Client: The site centres on a phenylalanine in one of the target's strands. The target is a bacterial peptidase A2 domain-containing protein: MGTFFQTIEIAASLSGPFEAIEVLVDTGASYTWIPSPALSRLDTVPLFREQFILADGSIIEREATQIVVRLKDRSLFTICIYGDEGSMPLLGAVTLEEFGLGVDPINKRLIRVPLYLV

The starting design is an 86-residue minibinder: DILEEIEERMREFFRYMRRMYRGRLDDEEIREFIEHAKRLLRLIIRALRDGDLDDDEREDLRAVAELVERYYARAARVLRRRRRRQ

Modelled complex:
Amino acid sequence: MGTFFQTIEIAASLSGPFEAIEVLVDTGASYTWIPSPALSRLDTVPLFREQFILADGSIIEREATQIVVRLKDRSLFTICIYGDEGSMPLLGAVTLEEFGLGVDPINKRLIRVPLYLV
Amino acid sequence: DILEEIEERMREFFRYMRRMYRGRLDDEEIREFIEHAKRLLRLIIRALRDGDLDDDEREDLRAVAELVERYYARAARVLRRRRRRQ
């Protein structure tokens, strides 16, 4: 589950156009998820399909694409899953890591974190 | 258009990254990923040096290069750890 909402901007390319969207910051999700209608407005192109196991053990497939996220005055590419219409947009752990960001659970905000990944 | 070429190479890069996130890769697969990362870095560096880019575009490409470098370093660390453990 996520901890708080964050406004980000998304685009299909570095040159935009960018669209603002409210996302739930959810470190329990690996990938960022955006509802398909929003991704369709940006004309994103599917890259691959990803499988997810639901609580009842069934498997679903969703398409994944590359988007650009603009956040904290940086624009970076990230993997994004096509979510169902009306689903909660999620900002996932992979995207946070790409931006060098973590979560401050006390103040419910994104914070810069030292990069120990190398 | 150099930005479009970089965007396409990033798509290919993410196809390899998907495999790394899903589970263990053998050493050859990791080496392939590293080679793709190196090619992408060389393209970005060339664009920053020779491209007709505005300041915002340059800043964005520097951030992208930093991202690719981090994934490259992570992959290289995995190979080094595997060799020491084997």

Consultant: That residue is F77, and binder helices 1 and 3 both rest against it. All structures and outcomes here are computed predictions rather than measurements, so real binding may differ.

Client: In the first step, how does V64→N stack up against the starting design?

Consultant: Ahead of it, by prediction. On helix 3, valine simply leans on target F77. Asparagine keeps that contact, adds target L76, and hydrogen bonds to the backbone of S75 and F77, although binder A63 and L67 lose touch with L76. An amide probably suits the strand's available backbone groups. This becomes the working design.

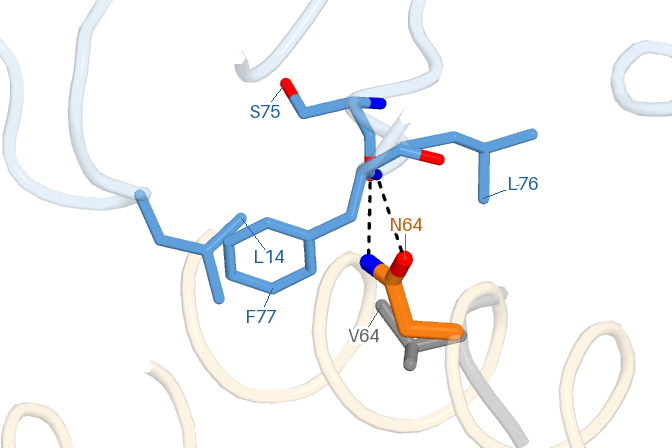
V64→N beside target S75, L76 and F77, with the old side chain gray, the new one orange and target residues blue. Throughout, dashed lines are the polar contacts of just the one model drawn; only those that persist from model to model count as bonds in the text.

Client: Does Y71→L compromise binding relative to the working design?

Consultant: Yes, predicted binding suffers. This helix 3 tyrosine lies against target E98 and hydrogen bonds to it. Leucine, shorter and lacking a hydroxyl, finds no lasting contact, so Y71 stays.

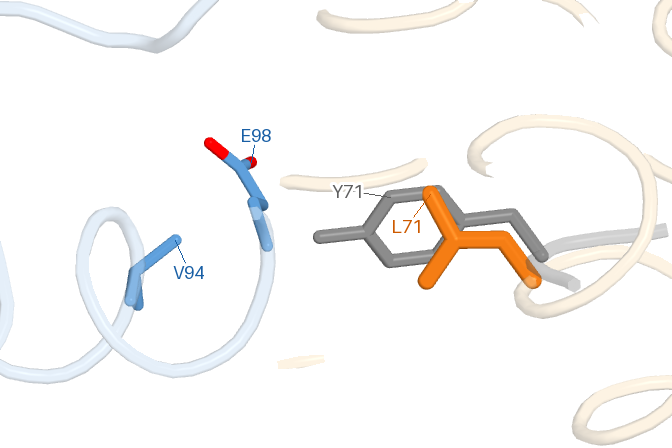
Y71→L with target V94 and E98.

Client: Does M17→K make this a weaker binder?

Consultant: No, a stronger one in the model. Neither side chain at this helix 1 position holds a steady contact with the target, so the contacts don't explain the gain. K17 is carried forward.

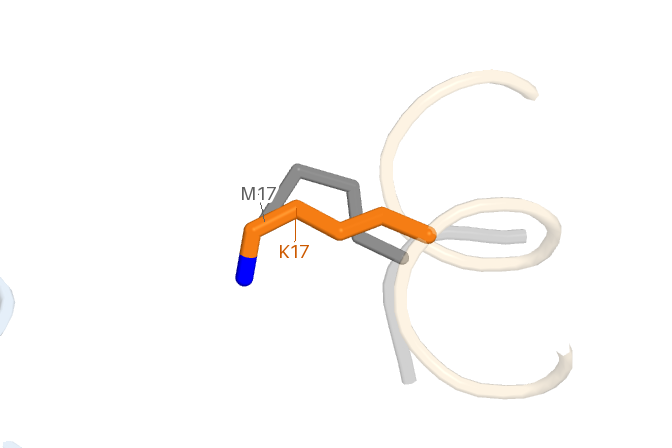
M17→K, with no target residue near enough to draw.

Client: How does A63→D compare with the working design?

Consultant: Roughly level in predicted binding. The helix 3 alanine only grazes target R74, S75 and L76. Aspartate forms a salt bridge with that arginine, and binder R15 settles against target L47, but binder D60 loses its hydrogen bond to target S75. These changes may cancel, and A63 stays.

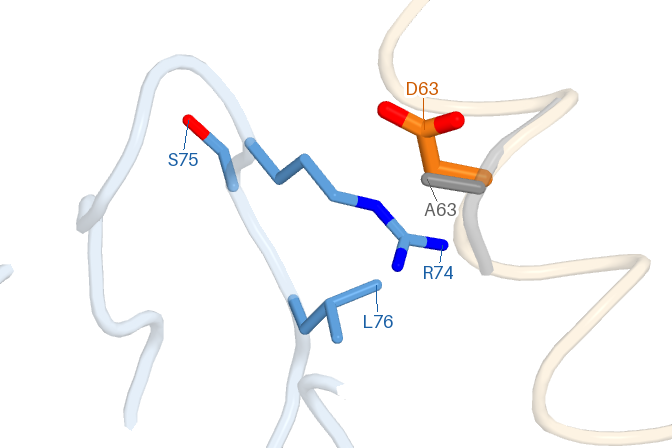
A63→D with target R74, S75 and L76.

Client: Does M10→A compromise binding?

Consultant: Yes, the predicted loss is large. Alanine on helix 1 still touches target F77, as methionine does, but presumably covers much less of the ring. Binder E7 and R11 also lose contacts with target Q66. A new salt bridge from binder K17 to target E98 doesn't compensate, and M10 is kept.

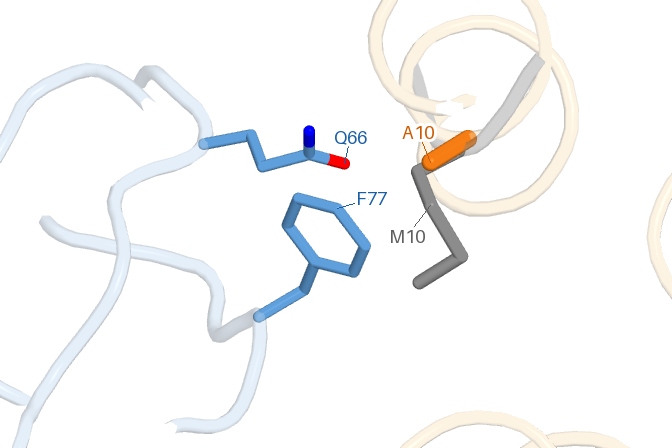
M10→A with target Q66 and F77.

Client: Does D60→Y weaken the binder?

Consultant: Yes, it is expected to be far weaker. The helix 3 aspartate sits against target L14 and S75, hydrogen bonding to the serine. Tyrosine touches both and reaches target V68, but gives up that bond. Among other losses, binder N64 stops packing against target F77. The ring may be too bulky to let its neighbours seat properly, and D60 stays.

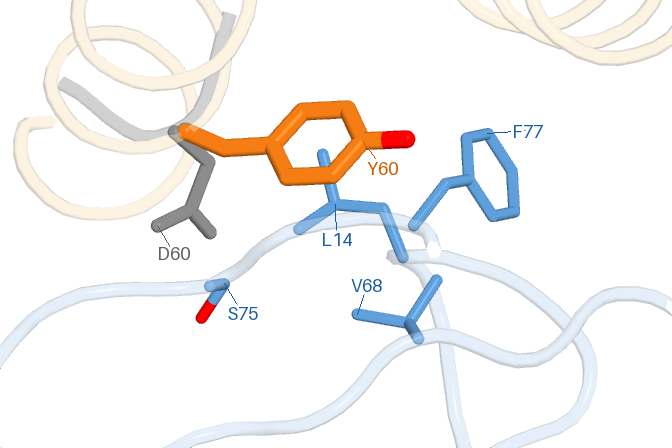
D60→Y with target L14, V68, S75 and F77.

Client: Where does N64→L stand against the working design?

Consultant: Far behind in the prediction. The model cannot place this variant reliably on the target, so there are no new contacts to describe. Leucine is close to asparagine in size, but its side chain cannot hydrogen bond to the backbone of target S75 and F77, which is the likely problem.

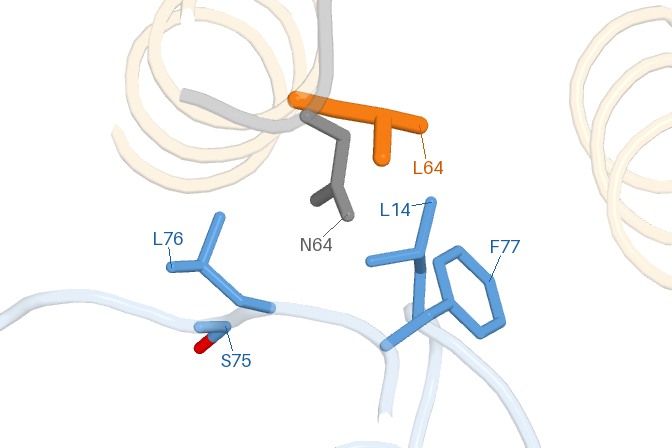
N64→L with target L14, S75, L76 and F77.

Client: Does the reverse mutation, N64→V, compromise binding now that K17 is present?

Consultant: Yes, severely, according to the model. Valine retains contact with target F77 but loses L76 and the backbone hydrogen bonds. Binder D60 picks up a bond to the target's S75 backbone and binder A63 meets L76, without making up the difference. Both hydrophobic replacements fare badly, which suggests the amide is what matters. N64 stays.

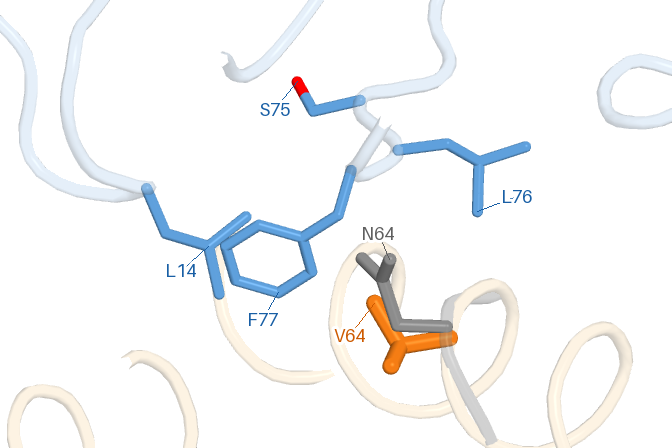
N64→V with target L14, S75, L76 and F77.

Client: Does F14→A make it a weaker binder?

Consultant: No, it is predicted to be stronger. Phenylalanine on helix 1 spans target Q66, F77, T78 and I79, whereas alanine reaches only Q66, and binder E7 and R11 lose their Q66 contacts. In exchange, binder K17 now lies on target I79 and forms a salt bridge with E98, while binder Y21 meets target V94. Removing the ring plausibly lets that stretch of helix fit better. A14 joins the working design.

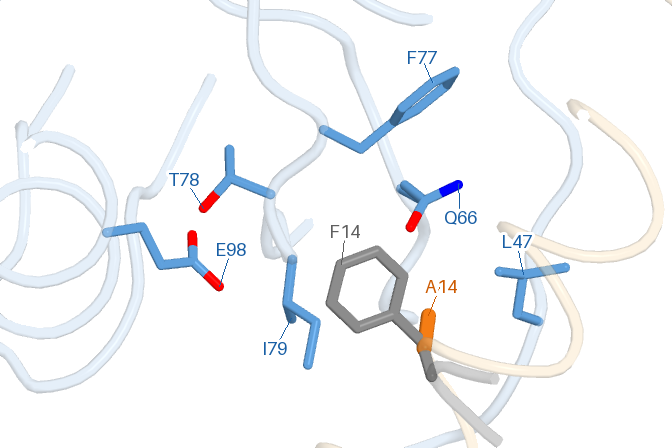
F14→A with target L47, Q66, F77, T78, I79 and E98.

Client: How does Y21→R stack up?

Consultant: Behind the working design in predicted binding. This helix 1 tyrosine rests on target Y31 and V94. Arginine keeps V94 and gains a salt bridge with target E97, but leaves Y31. Aromatic packing seems worth more here than an added charge pair, and Y21 is retained.

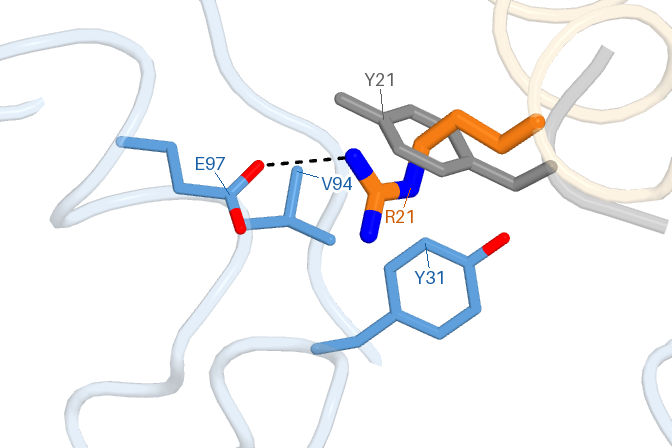
Y21→R with target Y31, V94 and E97.

Client: Does L41→I compromise binding?

Consultant: No, it is computed to match the working design. Position 41 is on helix 2, where neither isomer makes steady contact with the target. Binder R77 loses touch with target V118 at no apparent cost. The mutation isn't adopted.

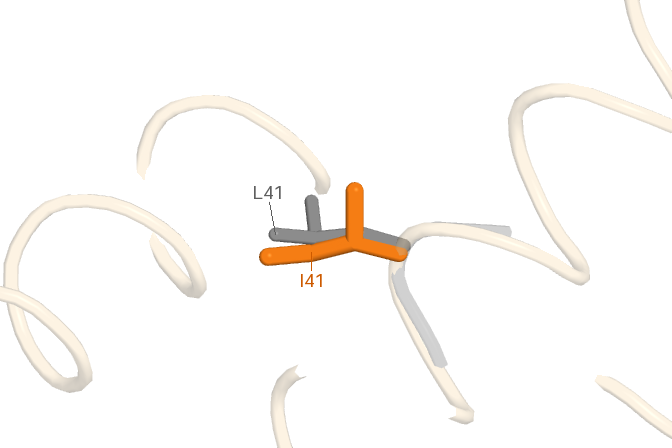
L41→I, with no target residue near enough to draw.

Client: With A14 in place, does A63→D weaken the binder?

Consultant: No, predicted binding is essentially unchanged. Alanine just brushes target R74 and L76, while aspartate presses against that arginine and again forms a salt bridge. Such a pair may only repay the cost of shedding water from both charges. A63 remains.

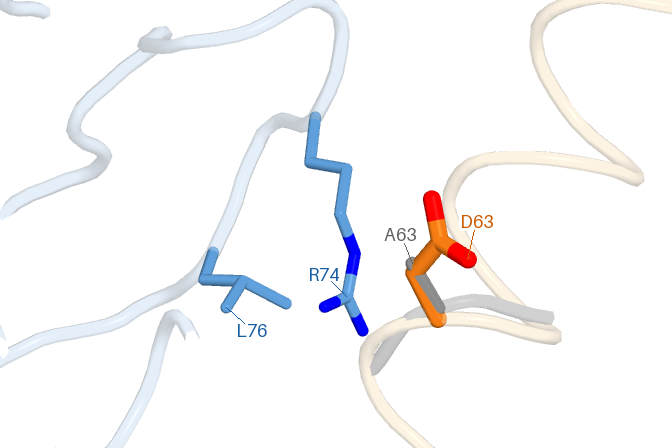
A63→D with target R74 and L76.

Client: How does R15→N measure up to the working design?

Consultant: About level, the model suggests. The helix 1 arginine lies along target L47 and hydrogen bonds to its backbone. The shorter asparagine only skims target F48, while binder R18 gains packing against target E50. The arginine's contacts look dispensable or compensated, but with no gain, R15 stays.

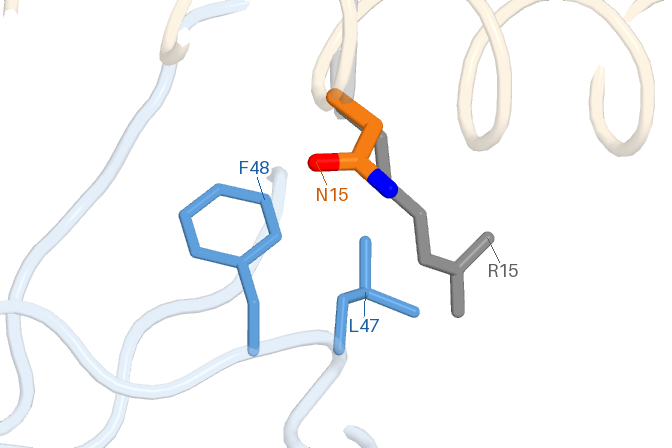
R15→N with target L47 and F48.

Client: Does Y21→F compromise binding?

Consultant: No, the prediction has it matching the working design. Phenylalanine preserves the contacts with target Y31 and V94 and adds I79. Taken with the arginine step, this suggests the ring matters and the hydroxyl is optional. The working design keeps tyrosine.

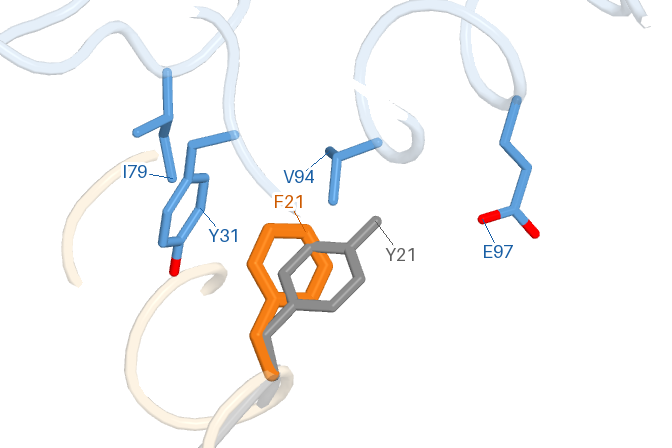
Y21→F with target Y31, I79, V94 and E97.

Client: Does R81→E make the binder weaker?

Consultant: No, expected binding is about the same. Near the end of helix 3, arginine scarcely reaches target V118, and glutamate has no steady partner. The position is probably too peripheral for a charge reversal to matter, and R81 stays.

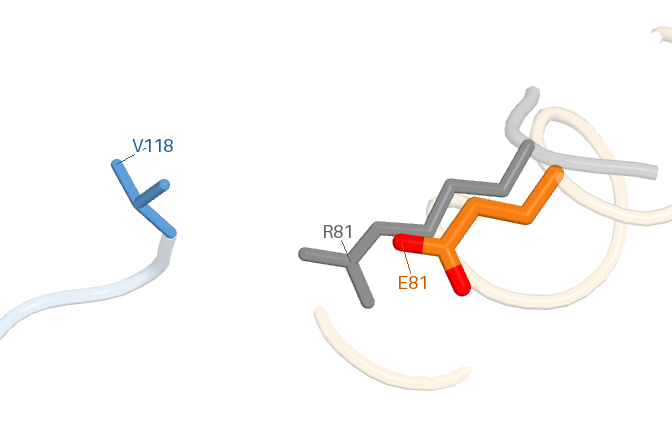
R81→E with target V118.

Client: How does A14→L stack up against the working design?

Consultant: Far behind it, as modelled. Where alanine touches only target Q66, leucine also regains F77, T78 and I79, and binder E7 and R11 return to Q66. But binder K17 leaves I79, and binder R15 and R18 lose their hydrogen bonds to the backbone of target L47 and R49. As with phenylalanine, bulk here seems to buy local contact at the expense of the fit further along the helix. A14 stays.

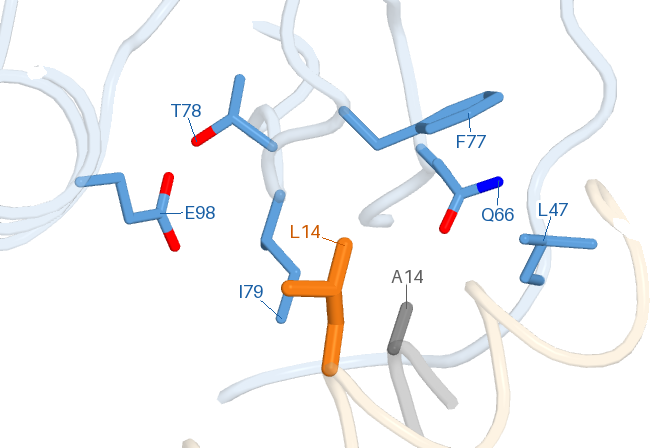
A14→L with target L47, Q66, F77, T78, I79 and E98.

Client: Which design comes out best overall?

Consultant: The one carrying V64→N, M17→K and F14→A, predicted to bind far better than the start: DILEEIEERMREFARYKRRMYRGRLDDEEIREFIEHAKRLLRLIIRALRDGDLDDDEREDLRANAELVERYYARAARVLRRRRRRQ

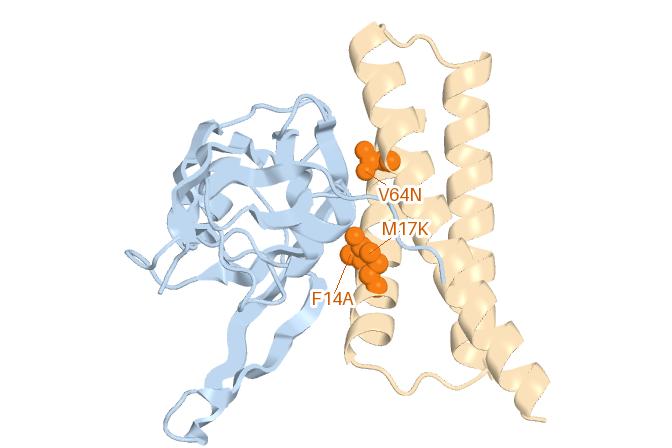
The whole final complex, with the target pale blue, the binder pale orange and the side chains that differ from the start as orange spheres.

Client: So what does this target want from a binder?

Consultant: Around target F77, the predictions favor an asparagine at binder position 64 to hydrogen bond with the strand's backbone, a long hydrophobic side chain like methionine at 10, and a compact polar one like aspartate at 60. Further along helix 1, they favor a small residue at 14, lysine at 17 by target I79 and E98, and an aromatic ring at 21 against target Y31 and V94. On helix 3, tyrosine at 71 suits target E98.

Binder R18 and R22 also pair with target E50, binder E66 with target R74, and binder R74 with target E97, though no step tests those pairs. The mutations tried at binder positions 15, 41, 63 and 81 make little predicted difference. The predictions argue against hydrophobic replacements at 64, bulk at 14 or 60, trimming 10 to alanine, and giving up the ring at 21 or the tyrosine at 71.